# Fitting a helical minibinder to ribosomal RNA large subunit methyltransferase H

A surface that mixes hydrophobic and charged side chains poses a chemical problem: a binder must cover the nonpolar patches without leaving nearby polar groups cut off from both water and bonding partners. This site on bacterial ribosomal RNA large subunit methyltransferase H is such a surface. Its helices set leucine, isoleucine and valine among acids and arginines, and its loops expose backbone groups.

The target sequence: MRMQLLMIGKTRRPEMRAIIDDYVNRIRRSCAIEILEVRDAEAALKKLEANRAATAILLDADGRSFDSNAFAKWLGELRDRGTRQVIFICGNADGFPESLRERVSQRISLSAMTLSHELVRAVLAEQIYRAFAILSGSPYPK

The starting binder, 63 residues long: GFNWYPLSEEEKEKQLRILTRAFERLLRILEEFKDSGDISVVKAAIEEIKKTRQNIIELIEAM

Backbone model:
Amino acid sequence: MRMQLLMIGKTRRPEMRAIIDDYVNRIRRSCAIEILEVRDAEAALKKLEANRAATAILLDADGRSFDSNAFAKWLGELRDRGTRQVIFICGNADGFPESLRERVSQRISLSAMTLSHELVRAVLAEQIYRAFAILSGSPYPK
Amino acid sequence: GFNWYPLSEEEKEKQLRILTRAFERLLRILEEFKDSGDISVVKAAIEEIKKTRQNIIELIEAM
Repeated sequence: MRMQLLMIGKTRRPEMRAIIDDYVNRIRRSCAIEILEVRDAEAALKKLEANRAATAILLDADGRSFDSNAFAKWLGELRDRGTRQVIFICGNADGFPESLRERVSQRISLSAMTLSHELVRAVLAEQIYRAFAILSGSPYPK
Repeated sequence: GFNWYPLSEEEKEKQLRILTRAFERLLRILEEFKDSGDISVVKAAIEEIKKTRQNIIELIEAM
């Protein structure tokens, strides 16, 4: 299983980029993962159309809420059923346009509706890392 | 801040669970980076923790 964090708009705050990059580097020990930054939702849609076999998921406050164990289990189930690629789509400050919401039916929430979009990206990276630690039985003991 | 009062009580309870999880996740990020030597990362994490704590207080007050 390969993963992509498809970010609509750059992560502009250097401190948030540093957090995200650190967790992504740790995740690479368990799973192939990349960050792809696109300019806008139209560019995101083009990427999705070029990769129609991928499981695409919106990080959306209205999505299914998870605790960390439930998220790890759900991610493990995707892997165990042979999912080749998962794409997590992270919005900008303006959220997602209807065209993208109509195209991507799966929506998850890892954050409160009040968190900044760049912080949501950092939380996602941390939770993916934690999920792989849980699935491998490794202590992520903090 | 965000206006919690129009939400139903059921939705407020859902948001409280989400905010509590977000708070815990932010504490994890702070713990991972507290000794990194990058003070700006630590400051950013602390500011987001403060905002989340305030949101929790305001939501509880609206319940």

The binder's first helix runs from the target's S111–T114 loop, across V123 and E126, to I19 and Y23. Its second helix meets target R13, E15 and L119, and its N-terminal loop rests on target M113 and T114.

All structures here are models, and every effect on binding is a computed estimate that no experiment has checked. Each step makes one or two substitutions in the best design so far and is judged against that design.

## The N-terminal loop and the first helix

Step 1 makes the substitution F2W, and predicted binding is reduced. Binder F2 lies against target M113 and T114, whereas the tryptophan variant cannot be placed reliably on the target. The larger ring may fit this loop poorly, but there are no dependable new contacts to confirm that. F2 stays.

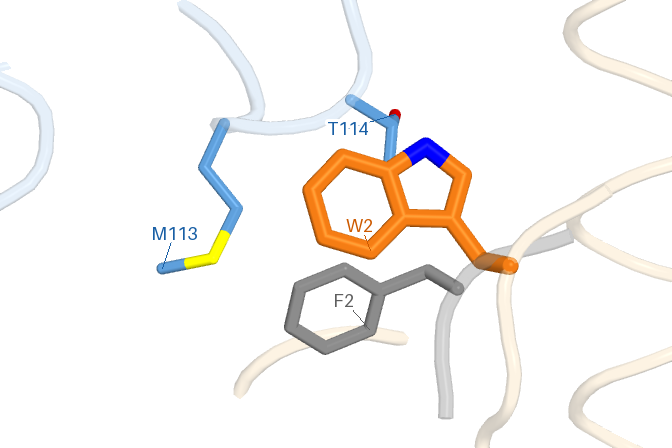
F2W beside target M113 and T114, with the old side chain in gray, the new one in orange and target residues in blue. In every panel, a dashed line is a polar contact in that particular model; the text goes by what most predictions agree on, which may be fewer bonds.

In step 2, E32N greatly improves predicted binding. Binder E32, late in the first helix, forms a salt bridge with target R26 and touches Y23 and Y140. Asparagine keeps the Y23 contact and hydrogen-bonds to both D22 and R26 of the target. A neutral amide can donate and accept hydrogen bonds, so it probably suits this neighboring acid and base better than a carboxylate, which attracts one and repels the other. N32 is carried forward.

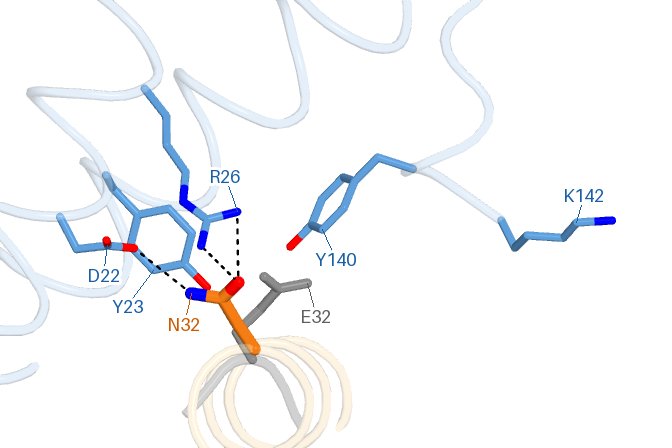
E32N with target D22, Y23, R26 and Y140.

Step 3, R25S, is far superior by the score. From the middle of the first helix, binder R25 reaches out to hydrogen-bond with target Q127 and the backbone of F66 and L110, while lying against V123. Serine stays against V123 and bonds to target E126 instead. Contacts shift elsewhere too, with binder W4 meeting target M113 and binder L19 meeting target L115. One reading is that a small side chain lets the helix settle into a better position. S25 joins the best design so far.

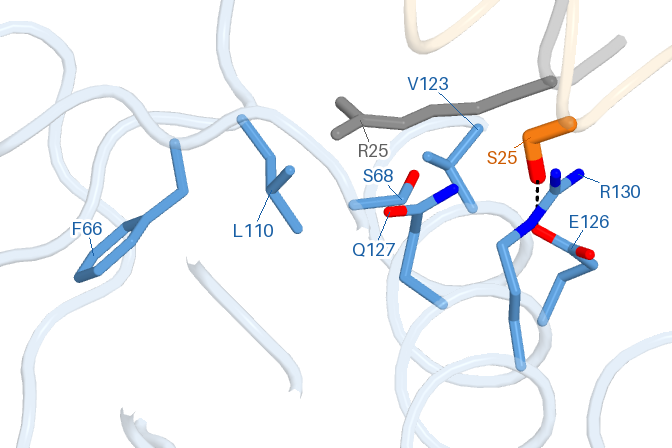
R25S among target F66, L110, V123, E126 and Q127.

## Polar side chains on the two helices and the adjoining loop

Step 4 pairs F2N with N55E and reduces predicted binding. Both binder positions face target T114. Asparagine at 2 makes no lasting contact where phenylalanine covers target M113 and T114, and glutamate at 55 still touches T114 but lacks the hydrogen bond that N55 makes. Either loss could be responsible, and neither substitution is kept.

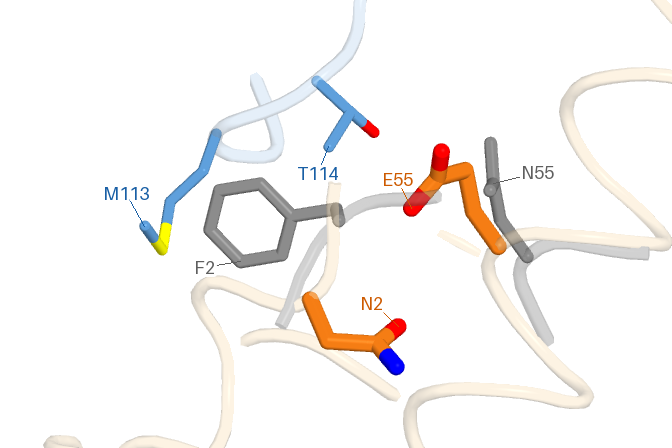
F2N and N55E near target M113 and T114.

With S25N and E48L together in step 5, predicted binding is sharply reduced. Binder S25 hydrogen-bonds to target E126, and binder E48, on the second helix, forms a salt bridge with target R13. The variant has no trustworthy bound arrangement. Leucine cannot form that salt bridge, and asparagine may crowd the serine's place, but the two effects cannot be separated. S25 and E48 remain.

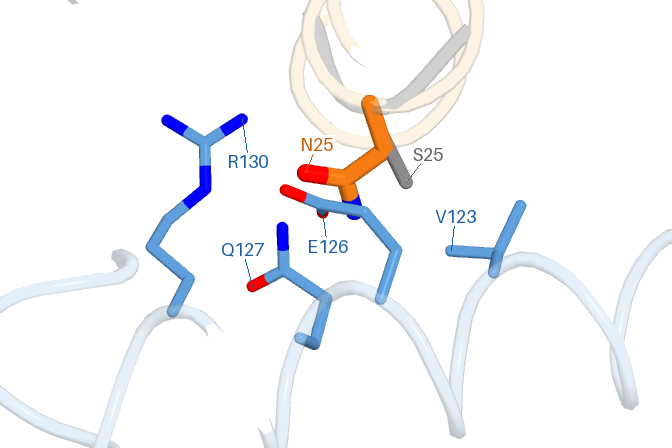
S25N laid onto the earlier design's pose, with target V123, E126, Q127 and R130.

R28P, in step 6, is inferior by the score. Binder R28 rests against target Y140 and hydrogen-bonds to the backbone of P141. Proline retains only the Y140 contact. It also lacks the backbone NH that a helix uses for its own hydrogen bonds, so the cost may combine a lost bond with a distorted first helix. Arginine is retained.

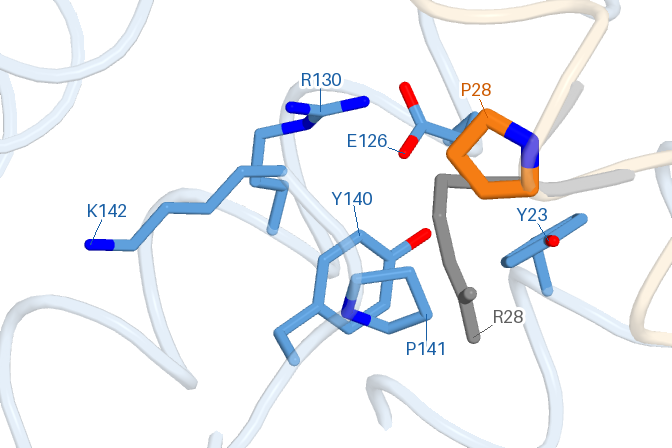
R28P near target E126, R130, Y140 and P141.

Step 7 tests E48Q, which reduces predicted binding. Glutamine has nearly the shape of glutamate and still touches target L119, but it cannot form the salt bridge with target R13. Binder E47 pairs with R13 instead, evidently without making up the difference. This suggests that a negative charge is useful specifically at 48, in keeping with the result for the pair containing E48L. E48 stays.

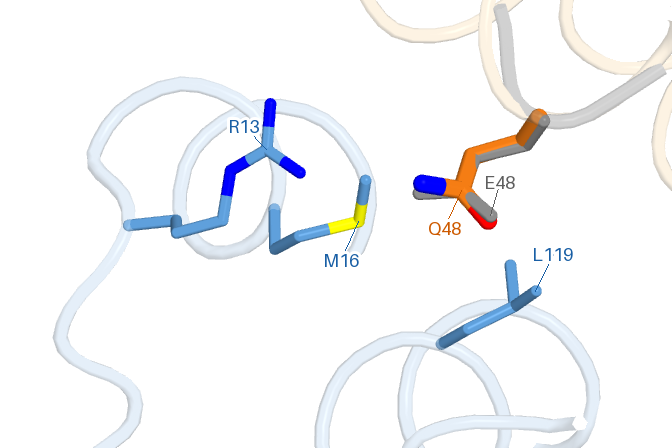
E48Q with target R13, M16 and L119.

## The target's loops and the rim of the site

After R21W in step 8, predicted binding is essentially unchanged. Binder R21 touches target F66, L110 and Q127, with hydrogen bonds to Q127 and the F66 backbone. Tryptophan spreads further, onto target D67, F71 and I108, and bonds to S68 and Q127. Other contacts rearrange, and binder L26 leaves target L119. Gains and losses may cancel, so a wider footprint for one residue need not help the whole design. The substitution is not adopted.

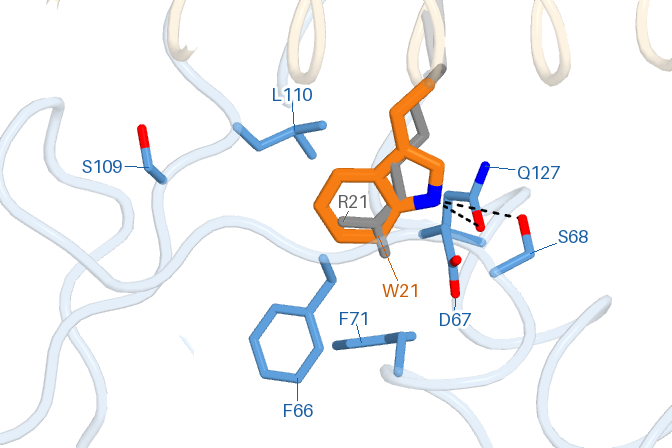
R21W among target F66, D67, S68, F71, L110 and Q127.

Step 9 combines R28I and S40I, and the variant is far inferior by the score. Binder R28 engages target Y140 and P141, while binder S40 only grazes target E15. The new complex is too uncertain to read contacts from. Losing the arginine is a plausible cause, given R28P, but a contribution from isoleucine at 40 cannot be excluded. Both are dropped.

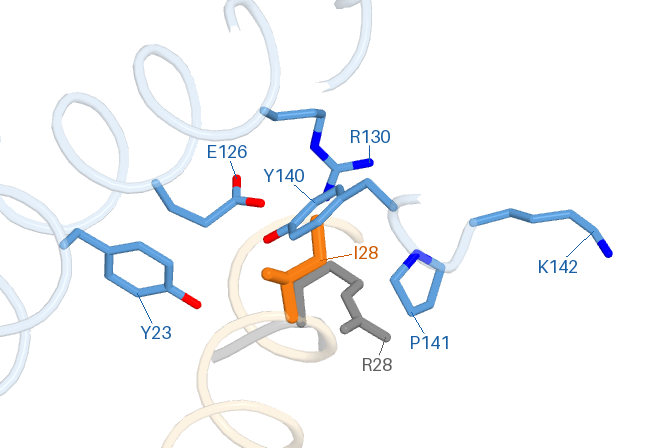
R28I laid onto the earlier design's pose, with target E126, R130, Y140 and P141.

Step 10 combines Q15N and R21V, and predicted binding is improved. Binder N15 does what glutamine does, touching target A112 and bonding to the backbone of M113. Valine at 21 gives up the arginine's hydrogen bonds and sits against target D67 and Q127. Nearby, binder K14 and R17 gain contacts with target S65, and R17 also meets target F66. Shorter side chains may let the helix approach this loop more closely, although neither substitution can be credited alone. Both are carried forward.

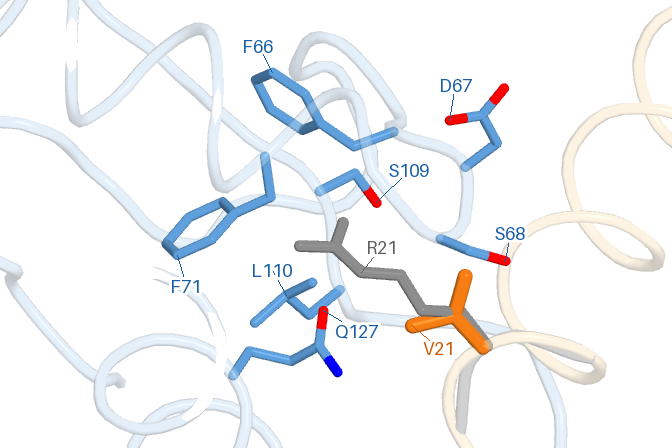
R21V with target F66, D67, L110 and Q127.

S40K and A45T, in step 11, leave predicted binding about the same. Both lie on the second helix at the rim of the interface. Lysine at 40, like serine, scarcely reaches target E15, and threonine at 45 just brushes target I19, where alanine has no consistent contact. Such marginal contacts probably offer little to gain or lose. The best design so far keeps S40 and A45.

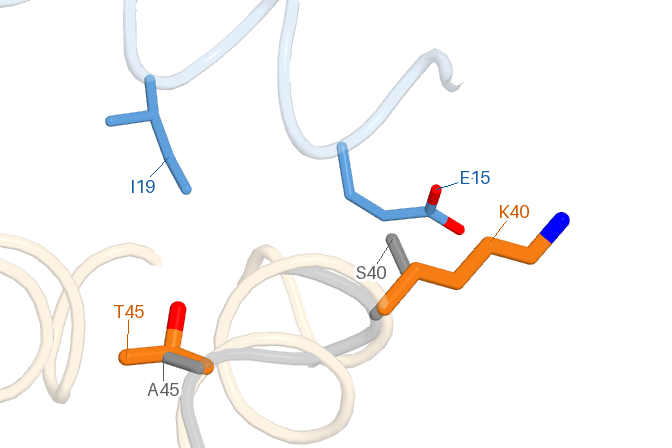
S40K and A45T near target E15 and I19.

## The face of the first helix and its flanks

In step 12, N15V with I29K greatly reduces predicted binding. Binder N15 bonds to the backbone of target M113, and binder I29 nestles against target I19, Y23 and E126. No reliable placement emerges for the variant. Valine's side chain cannot hydrogen-bond, and lysine brings a charge into a largely nonpolar contact, so either could do harm. Neither is kept.

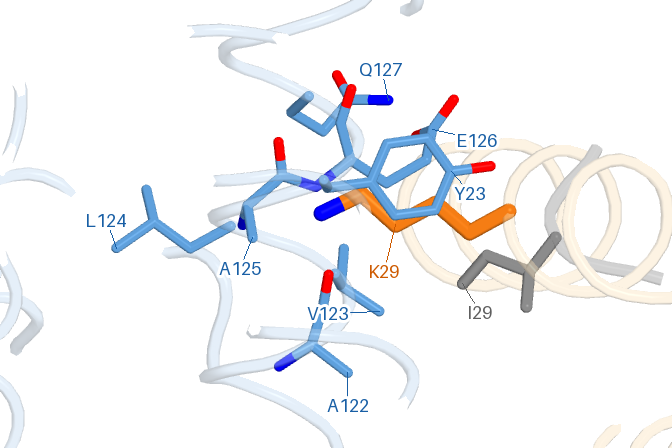
I29K laid onto the earlier design's pose, with target Y23, A122, V123 and E126.

Step 13 makes E24S, with no appreciable change in predicted binding. Binder E24 hydrogen-bonds to target S68, whereas serine bonds to target R130 through both its side chain and its backbone. Meanwhile binder R28 loses the salt bridge to target E126 that it makes in the best design so far. This looks like an even exchange of polar interactions, and E24 stays.

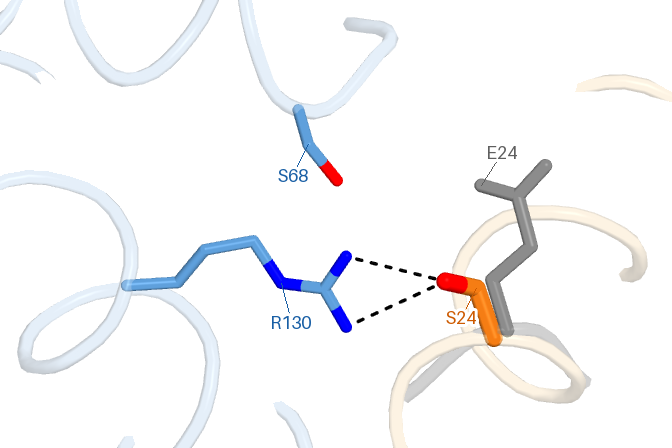
E24S with target S68 and R130.

I18N, in step 14, is level with the best design so far by the score. Binder I18 lies across target S65 and the loop from S109 to A112. Asparagine covers less of that surface but hydrogen-bonds to target S109 and the backbone of S111. The loop offers polar groups as well as packing surface, which may explain why it accepts either residue. Isoleucine is retained.

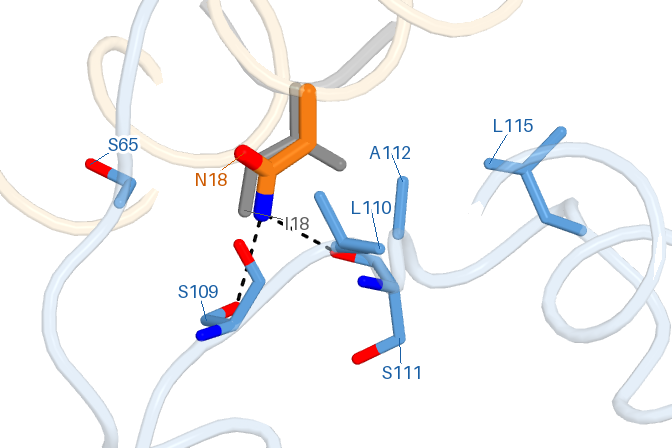
I18N beside target S65, S109, L110, S111 and A112.

Step 15 introduces N3D, and predicted binding is effectively unchanged. Although position 3 sits between the binder's F2 and W4, which both touch the target, neither asparagine nor aspartate makes a lasting contact there. The added charge presumably has nothing to act on, and N3 remains.

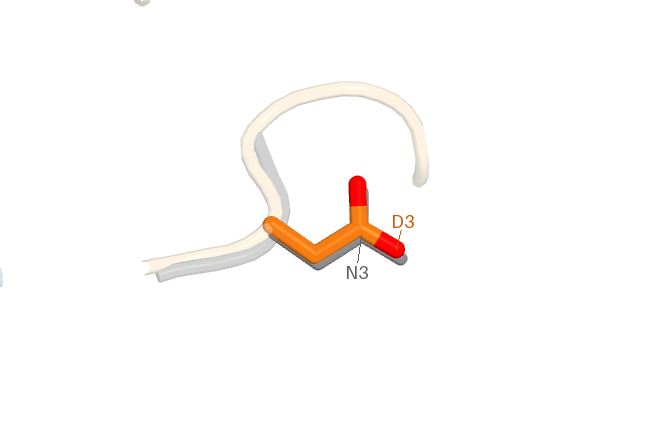
N3D in the binder, with no target residue close enough to be drawn.

The pair S25K and R28S, in step 16, is far inferior by the score. In the best design so far, binder S25 and R28 both engage target E126, by a hydrogen bond and a salt bridge respectively, and R28 also lies along target R130, Y140 and P141. The model cannot position the variant with confidence. Lysine restores a long cation at 25, where arginine fares much worse than serine, and serine at 28 lacks arginine's reach. Either or both may be to blame, and the pair is set aside.

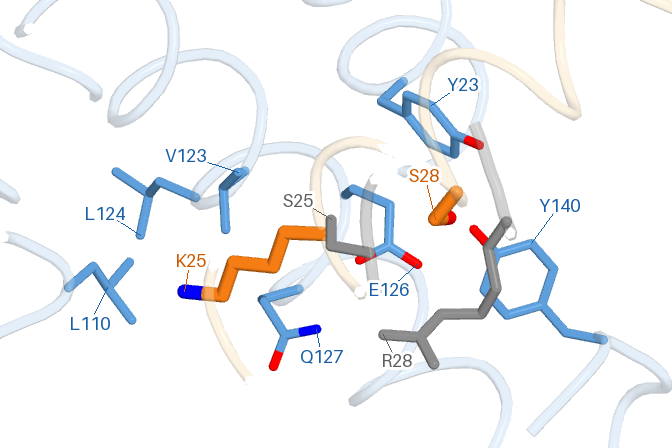
S25K and R28S laid onto the earlier design's pose, with target V123, E126, Q127 and Y140.

Step 17, I18G, leaves predicted binding about where it is. Without a side chain, the binder only skims target L110, S111 and A112, all of which isoleucine rests against. Binder K14 gains a bond to the backbone of target D62, but other contacts are lost, and the contacts do not clearly explain the tolerance. Together with I18N, this suggests that packing at 18 contributes little overall. Glycine is not adopted.

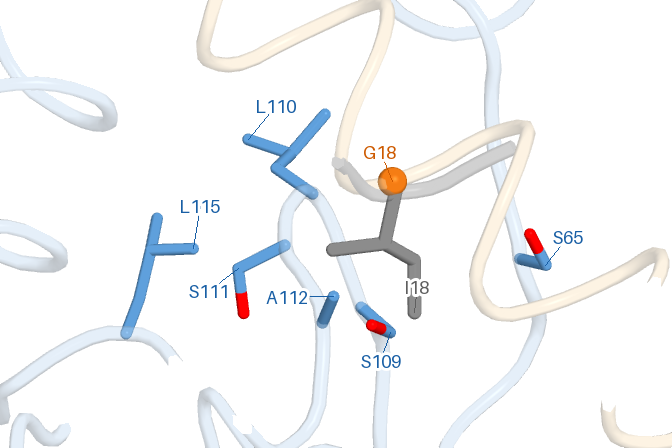
I18G beside target S65, S109, L110, S111 and A112.

With I29Y in step 18, predicted binding is strongly reduced. Tyrosine still touches target I19 and Y23 but loses isoleucine's contact with target E126. The neighboring binder R28 also loses its salt bridge to E126 and its contact with target R130. Those R28 losses occur in neutral steps too, so they are unlikely to be the whole explanation. More plausibly, the long, polar-tipped ring fits badly in a space suited to a compact aliphatic group. I29 stays.

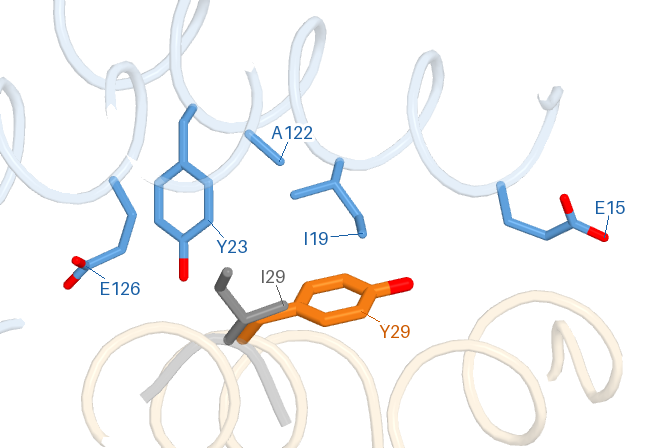
I29Y among target E15, I19, Y23, A122 and E126.

## The whole interface

The best design overall is the one from step 10. It carries Q15N, R21V, R25S and E32N, its interface is modeled with confidence, and its predicted binding is greatly improved over the start.

Its sequence: GFNWYPLSEEEKEKNLRILTVAFESLLRILENFKDSGDISVVKAAIEEIKKTRQNIIELIEAM

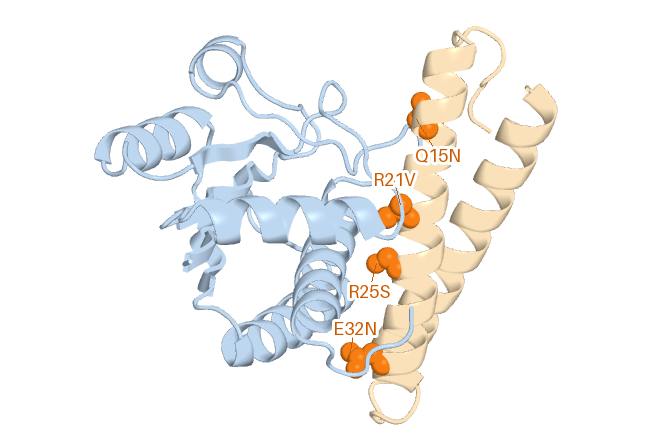
The whole final complex, with the target in pale blue, the binder in pale orange and the side chains that differ from the start as orange spheres.

The predictions favor a binder whose first helix presents small or compact side chains to the target's helices. The clearest preferences are serine at 25, against target V123 and E126, and a neutral amide at 32, between target D22 and R26. Between those positions they favor isoleucine at 29, on target I19 and Y23, and arginine at 28, reaching target E126 and Y140. Asparagine at 15 and valine at 21 are favored as a pair. Outside this helix, phenylalanine at 2 suits target M113 and T114, and an acid at 48 suits target R13.

Binder positions 3, 18 and 24 tolerate the substitutions tried, as do 40 and 45 when changed together to lysine and threonine. The predictions argue against arginine at 25, glutamate at 32, proline at 28, tyrosine at 29, tryptophan at 2 and removing the charge at 48. Lysine at 25 or 29 and the loss of the hydrogen bond from binder N55 also look unfavorable, though that evidence comes only from paired substitutions.